Q: What are the target and the starting design?

A: The target is the T6SS transcription factor RovC-like DNA binding domain-containing protein from Alphaproteobacteria, possibly just one domain of it.

Target sequence: MNPRDHPALWSPDTAPDVVIVEVADPSLAIPLQPDAEPLVESATITERNLVYAQGTARLRLCLRLVPTRAVPAFSIPCDANCALRLAAAARLQRVTRERRSPLDVTAMPTRNQRIRFTRFLAIHDALEAGASPRDLAFGLVMPNHRPIAGAVWKGSSERRQVLRLIADARRLVASGYRKLLLHR

Starting design, a 93-residue minibinder: MSDFEDFVDAFDEDILEEYRDPFESIAESIEESGGSSPSRETLEQMDRLLESLEEDFRARGVSSSILSFYRKFLRKNGTAFFSLLLLFYILFL

Structure prediction before any mutation:
Amino acid sequence: MNPRDHPALWSPDTAPDVVIVEVADPSLAIPLQPDAEPLVESATITERNLVYAQGTARLRLCLRLVPTRAVPAFSIPCDANCALRLAAAARLQRVTRERRSPLDVTAMPTRNQRIRFTRFLAIHDALEAGASPRDLAFGLVMPNHRPIAGAVWKGSSERRQVLRLIADARRLVASGYRKLLLHR
Amino acid sequence: MSDFEDFVDAFDEDILEEYRDPFESIAESIEESGGSSPSRETLEQMDRLLESLEEDFRARGVSSSILSFYRKFLRKNGTAFFSLLLLFYILFL
């Protein structure tokens, strides 16, 4: 196995040509080449490591969670590999800029991921604002459904569905990235 | 079909092109402050962006309950600003 083809064997300390990009959520996809899939992908809660083919070369990325990164930022440690990392970051920036979007380096979630995250963020923020499960059901989740109340609500499949969605939203927040996004 | 699907689908190529620069301006304002709490000016920029989006969604016949929800919290002492910033980050890309 070639270590350069397996991101789990790399860290910034052992692979100086890895471009470190600080992002708000490393779980989100970043399309460097719209028609390309990564050759290798490995992820933790705080980092997502990607390898792309680029002609005969490799482009290696480490997307690192930094909660205050509204716009992706290159991270260039001031160590013995600084010049190599600067050159690699400049290459990535040139490729990204040629796609005519200043946000191309940010994650590109699928449609289903966008829907999922939108729902969970809205549920989370409504709960923080004091919404009850019934408020969520008929204000956000099922707005076209006839509202139900009292004993009919307490035994309903609609309530069970909303309670499951609440649990899912709390798990998303418990992964830590919302807390890190709000960190100063 | 849920309002979340309609909301996500409303961010088509025309919406993304129109709102990219306004969104980048808001993101730049937060970066200049070091990622701290948004200023009143930054909150007003976000509210104007949401208002414009609501108008565009209405013209397209798209429900905007999610936008109205976030506008309410944004106007209440900037509550949910960073959640909204993250949401647009996800949707504009």

All structures and changes in binding here are computed, and none is confirmed by measurement.

Q: How does the binder sit?

A: It lies mainly along the target helix running from R111 to A129. On the binder's helix 1, F4, E5, F7 and V8 cover the target's R114, I115, T118 and R119, while binder D9 forms a salt bridge with target R111. From helices 4 and 5, Y70 and S83 hydrogen-bond to the target's D125, and F69, F73, L86, L87 and I90 add nonpolar packing.

Q: Does the pair F23->R and Y70->F improve binding, or is it a liability?

A: It's a predicted liability, and the starting design remains the running best. Binder F23 has no steady target contact, whereas Y70 packs against and hydrogen-bonds to target D125. Phenylalanine lacks the hydroxyl for that bond, a plausible cause, but the variant has no reliable pose and either mutation could be responsible.

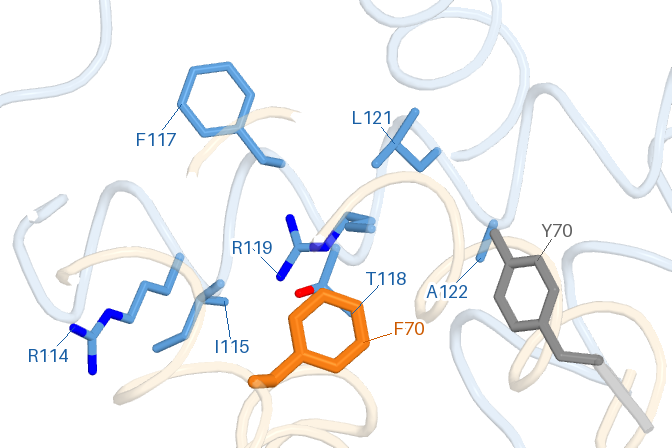
Y70->F laid onto the earlier pose near target T118, L121 and A122, with the old side chain gray, the new one orange and target residues blue. In every panel, a dashed line is a polar contact in that particular model; the discussion ignores those that don't recur across predictions.

Q: With E5->R and L93->Y, does the binder still hold onto the target as well as before?

A: Yes, about as well in the prediction, and neither is kept. On helix 1, R5 retains the packing on target I115 but brings a positive charge near target R111. At the binder's tail, L93's backbone hydrogen bond to target R114 gives way to Y93 merely grazing M108 and R114. Neither looks helpful, so the contacts leave the even result unexplained.

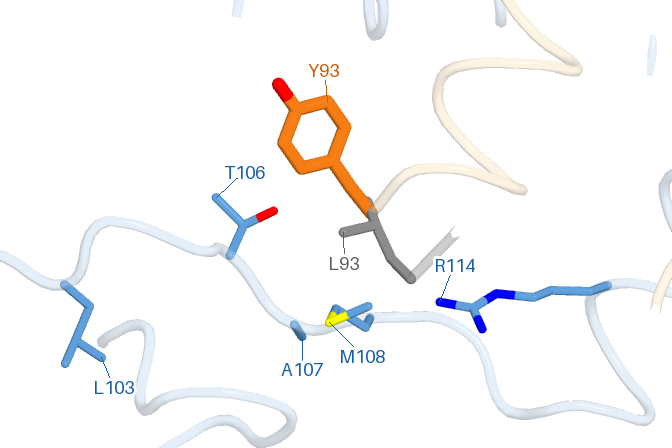
L93->Y beside target A107, M108 and R114.

Q: Are A80->F and L87->I likely to make the binder stickier toward the target?

A: Yes, likely stickier, and this design becomes the running best. In the loop before helix 5, A80 packs on target D125, while F80 finds no steady contact. I87 covers target T118 and L121 just as leucine does. The pose shifts, bringing binder F81 onto target D125 and binder E5 into a salt bridge with target R111. The gain may come from that resettling, with neither mutation separately creditable.

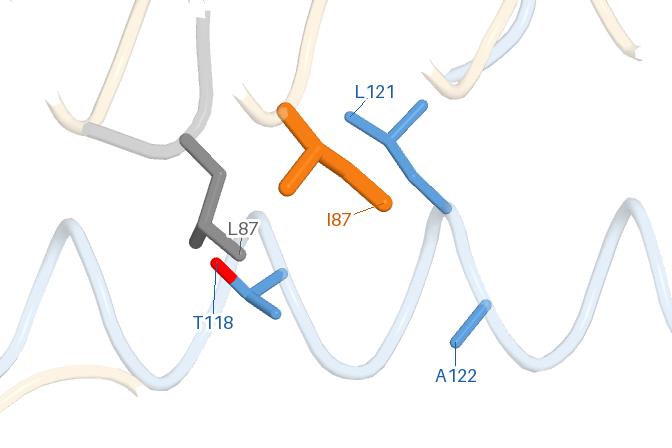
L87->I against target T118, L121 and A122.

Q: Is the interaction with the target likely to be reinforced by F81->Q?

A: No, likely left as is, so F81 stays. This helix 5 ring packs on target D125 and A129, and glutamine keeps only the D125 contact in a shifted pose. An aromatic side chain seems dispensable here.

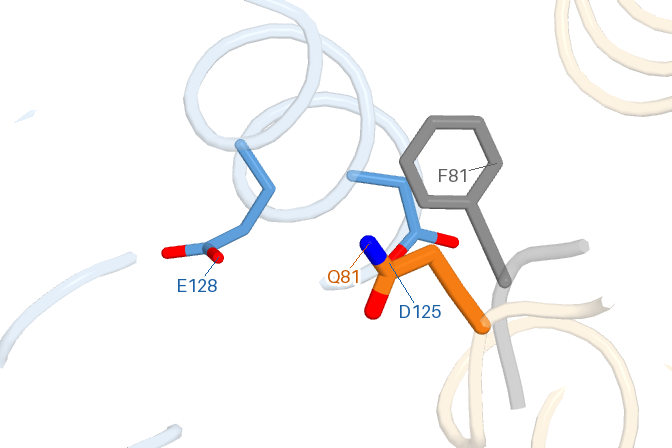
F81->Q near target D125 and E128, with the old binder laid onto the new pose.

Q: Do S2->D and F4->W improve binding, or are they a liability?

A: They're a liability in the prediction and are dropped. Binder S2 has no steady contact, while D2 forms a salt bridge with target R119. W4 keeps F4's packing on target T118, R119 and L140, adding A122 and a hydrogen bond to the I115 backbone. However, the binder adopts a different pose, so the larger ring may fit only at a cost elsewhere.

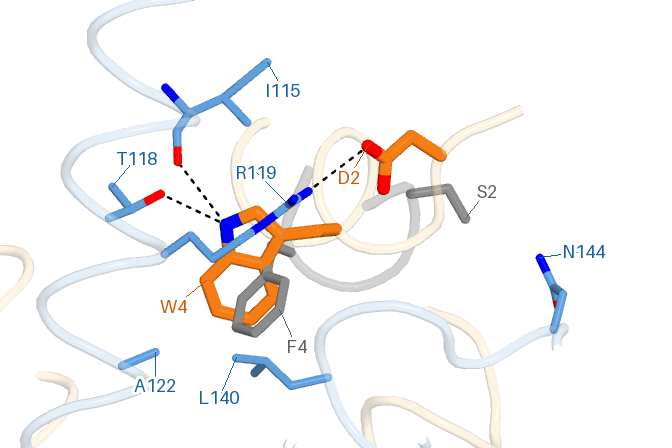
F4->W and S2->D around target I115, T118, R119 and L140.

Q: Does the F69->L variant still hold on as well as before?

A: Yes, it's expected to hold about as well, and the running best is unchanged. On helix 4, F69 lies over target D125 and A126, whereas leucine packs on target L140. Binder Y70 gains a hydrogen bond to the target's L121 backbone, while binder E5 loses its salt bridge. The exchanges may roughly cancel.

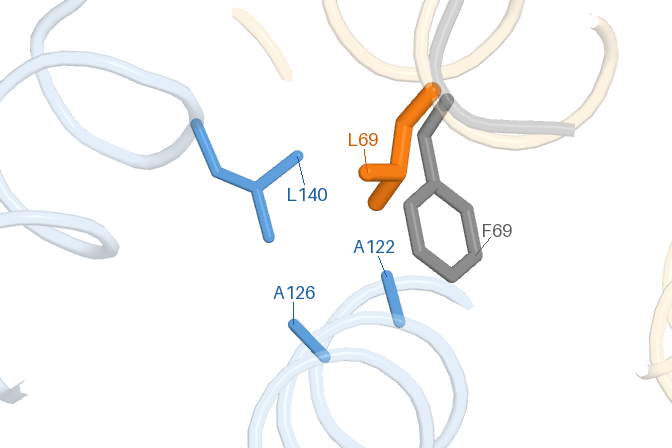
F69->L among target A122, A126 and L140, with the old binder laid onto the new pose.

Q: Is D3->P likely to make the binder stickier?

A: Yes, likely stickier, and it is carried forward. At the start of helix 1, D3 only brushes target P143. Proline packs on both V141 and P143, and binder F4 now reaches V141 too. Proline is well tolerated in a helix's first turn, and its nonpolar ring probably suits this patch better than a carboxylate. The gain comes despite the loss of binder E5's salt bridge with target R111.

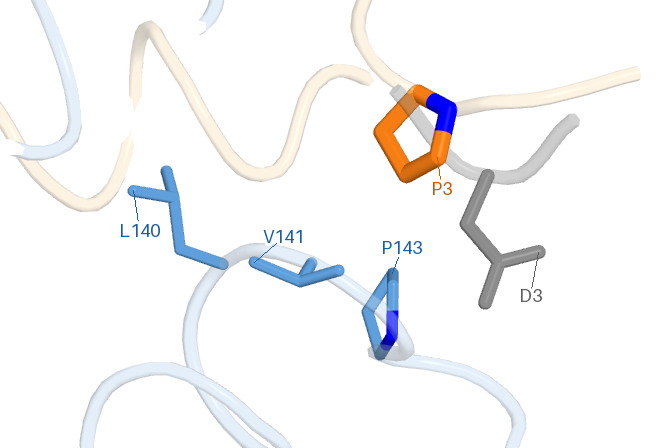
D3->P beside target L140, V141 and P143.

Q: Is the interaction likely to be reinforced by R20->M and L93->I?

A: No, likely undermined, and both are discarded. Position 20, on the binder's helix 2, has no steady target contact either way. I93 packs on target P109, which L93 only skims, but the pose shifts and binder P3 leaves target V141. That loss may matter, though it can't be assigned to either mutation.

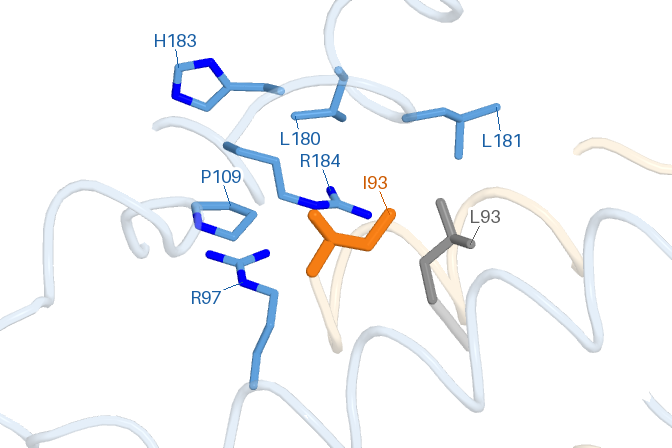
L93->I near target P109, L180 and L181, with the old binder laid onto the new pose.

Q: Does V8->Q improve binding, or is it a liability?

A: It's predicted to be a severe liability, so V8 stays. This helix 1 valine packs against target R114 and I115, and with glutamine no dependable pose emerges. A longer, polar side chain probably fits poorly where a compact hydrophobic one nestles against the target helix.

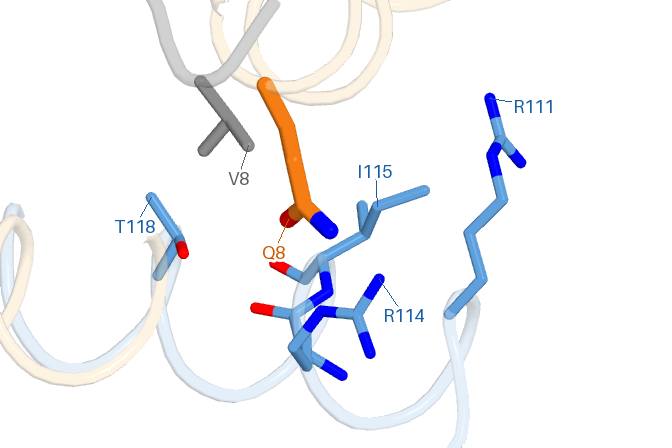
V8->Q near target R111, R114, I115 and T118.

Q: Does the F69->K variant hold onto the target as well as before?

A: No, it's predicted to hold on far less well and is rejected. In the running best, binder F69 packs on target A126 and L140, while the lysine variant has no trustworthy pose. Since leucine is tolerated here, the likely problem is placing a charge on a nonpolar surface, more than losing the ring.

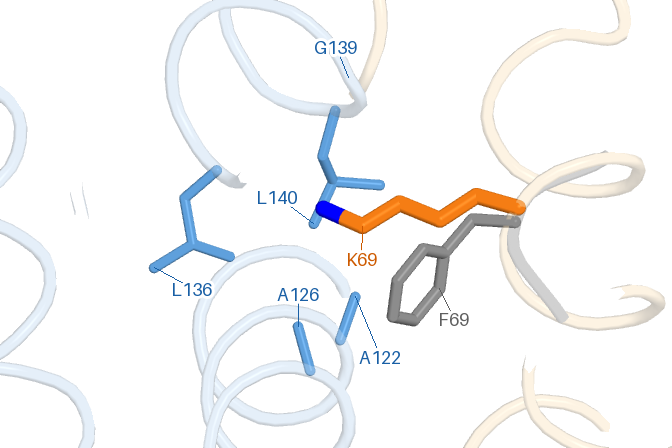
F69->K laid onto the earlier pose near target A122, A126 and L140.

Q: Is F4->L likely to make the binder stickier?

A: No, likely less sticky, and F4 is retained. Its ring spans target T118, R119, L140 and V141, whereas leucine packs only on I115 and R119. Binder S65 and Y70 also lose their hydrogen bonds to the target's L140 backbone and D125, respectively. E5 regains its salt bridge, evidently without compensating. The ring seems to tie the target's helix to its L140 and V141 patch.

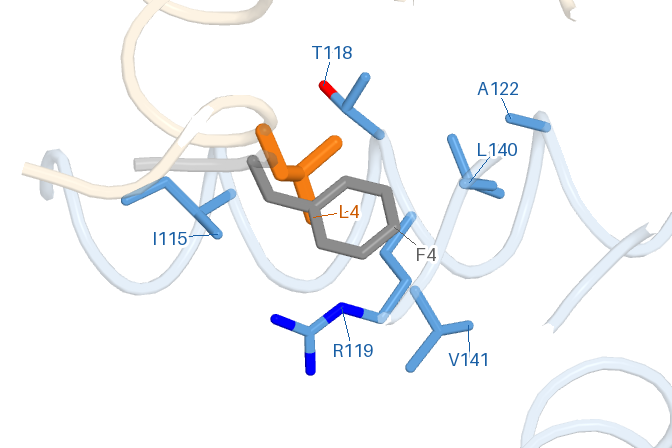
F4->L among target I115, T118, R119, L140 and V141.

Q: Is the interaction likely to be reinforced by I66->M and I90->V?

A: No, likely badly undermined, so neither survives. On helix 4, M66 packs on target L140 as isoleucine does. On helix 5, I90 packs on target R114 and F117 and hydrogen-bonds to R114 through its backbone, but V90 loses all that and just grazes target L180. Binder P3 and F4 also leave target V141. The shorter valine is the more obvious suspect, though it isn't tested alone.

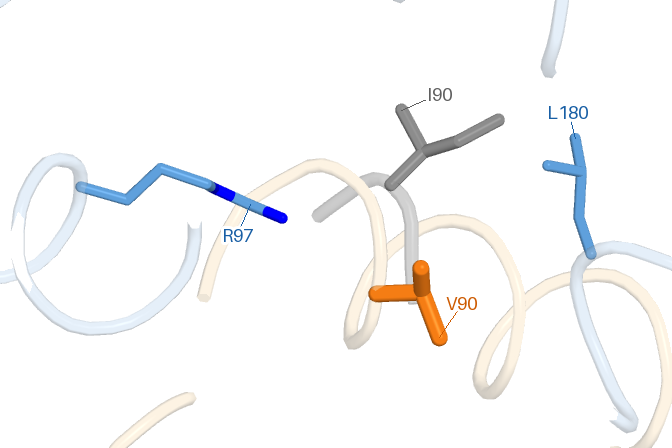
I90->V near target R97 and L180, with the old binder laid onto the new pose.

Q: Does L86->K improve binding, or is it a liability?

A: It's predicted to improve binding, giving a new running best. On helix 5, L86 packs on target L121, Y177 and L181, while lysine hardly reaches L121. The pose shifts, and binder I90 picks up target L181. Lysine's flexibility may let the helix settle better, but the contacts don't really explain the gain.

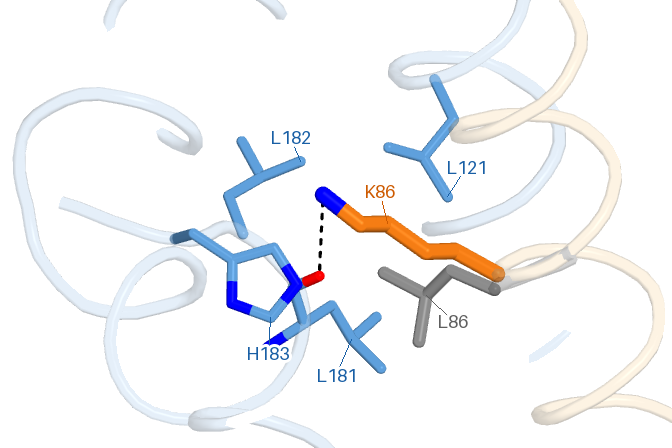
L86->K near target L121 and L181, with the old binder laid onto the new pose.

Q: With F73->M and L93->Q, does the binder hold on as well as before?

A: Yes, and even better according to the prediction, so both are kept. On helix 4, F73 packs on target A129, which methionine only brushes. Q93 rests on target P109 as leucine does, and binder L91 gains packing on target R114. A polar tail may suit that arginine-bearing surface, but the two mutations' contributions can't be separated.

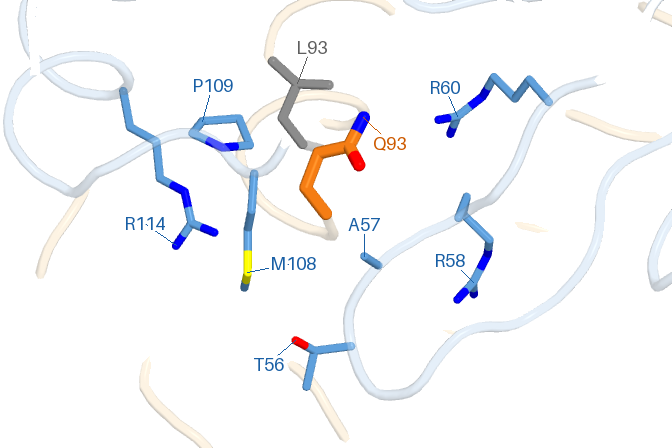
L93->Q near target R58, M108, P109 and R114.

Q: Is I66->L likely to make the binder stickier?

A: No, likely less sticky, and I66 stays. Here the binder's isoleucine lightly touches target T118 and L140, while leucine packs on A122 and L140. The added packing doesn't explain a loss, although the different branching might nudge helix 4 out of its preferred position.

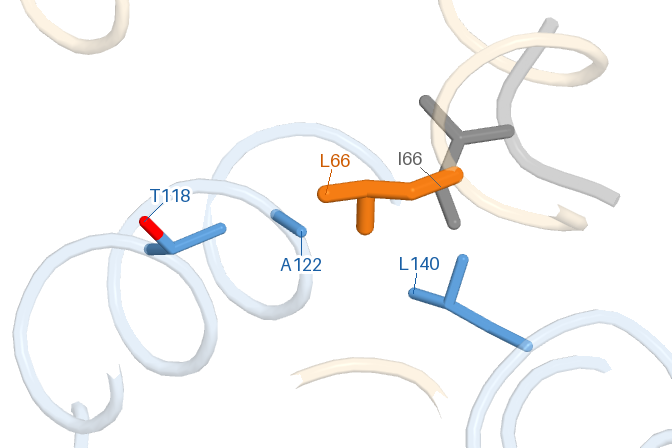
I66->L beside target T118, A122 and L140.

Q: Is the interaction likely to be reinforced by F4->W and S65->N?

A: No, likely undermined, and both are set aside. Binder W4 hydrogen-bonds to target T118 and the I115 backbone and gains A122 and L140, but gives up F4's contact with V141. On helix 4, N65 trades serine's bond to the target's L140 backbone for bonds to the P143 backbone and N144. Both tryptophan designs change pose and fare worse, which suggests excess bulk, though each carries another mutation.

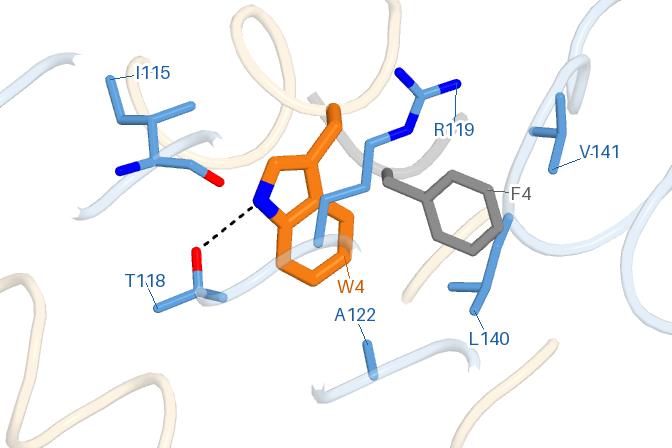
F4->W among target I115, T118, R119, L140 and V141.

Q: Do E5->Y and E24->D improve binding, or are they a liability?

A: They're an expected liability and aren't kept. Binder Y5 packs on target I115 just as glutamate does, and position 24 on helix 2 only skims the target, at R58 before and R100 after. The cost may lie in the shifted pose, where binder Y70 loses its bond to the target's L121 backbone, and binder K86 and Q93 slip off target F117 and P109.

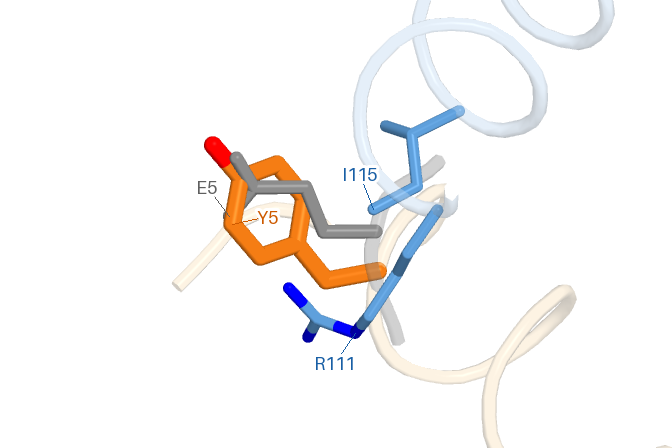
E5->Y beside target R111 and I115.

Q: With F4->I and Q93->H, does the binder still hold on as well?

A: No, it's predicted to hold on far less well, and both are rejected. Binder I4 keeps target T118 and R119 and adds I115 and L140, but loses V141. H93 swaps packing on target P109 for a backbone hydrogen bond to R114. Binder P3 also loses V141, and S65 loses target L140. This echoes F4->L, pointing to the missing ring, though histidine may share the blame.

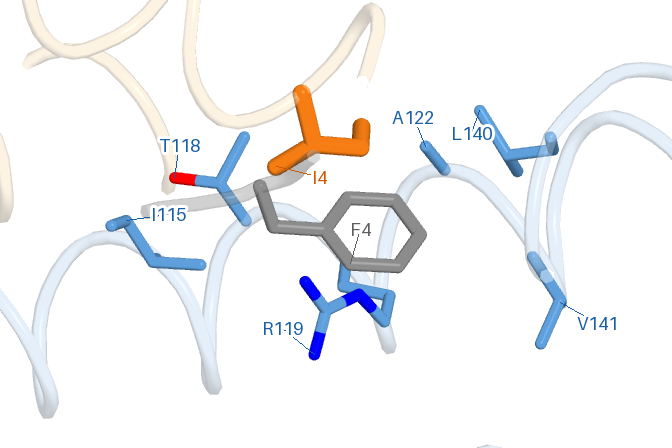
F4->I among target I115, T118, R119, L140 and V141.

Q: Which design is best overall?

A: The one carrying D3->P, F73->M, A80->F, L86->K, L87->I and L93->Q. It is predicted to bind far better than the start, with a confidently modelled interface.

Final sequence: MSPFEDFVDAFDEDILEEYRDPFESIAESIEESGGSSPSRETLEQMDRLLESLEEDFRARGVSSSILSFYRKMLRKNGTFFFSLLKIFYILFQ

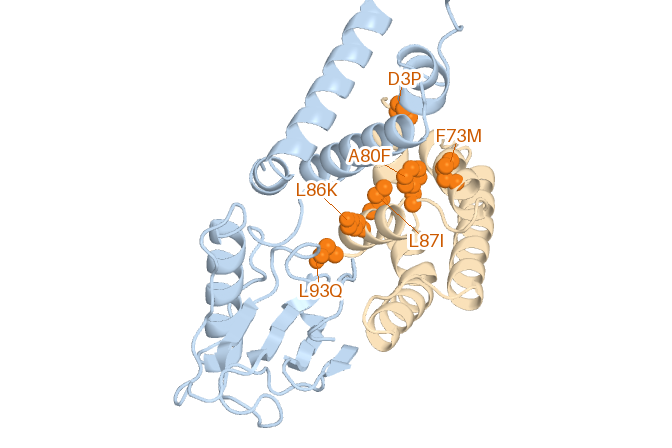
The whole final complex, with the target pale blue, the binder pale orange and side chains that differ from the start as orange spheres.

Q: What does this target want from a binder?

A: The predictions favor well-fitted nonpolar side chains along the target's R111 to A129 helix and the nearby V141 and P143. On the binder, that means proline at 3, phenylalanine at 4, a compact valine at 8, isoleucine at 66 and a hydrophobic residue such as phenylalanine or leucine at 69. With less certainty, they favor I90 against target R114 and F117.

The favored design also keeps polar anchors: binder Y70 and S83 to target D125, S65 to the target's L140 backbone, and D9 to target R111. Lysine at 86 is preferred over leucine, and glutamine is tolerated at 81 and 93.

The predictions argue against glutamine at 8, charge at 69, and smaller or probably larger replacements for F4. They also caution against chasing extra hydrogen bonds or salt bridges that come with a displaced binder.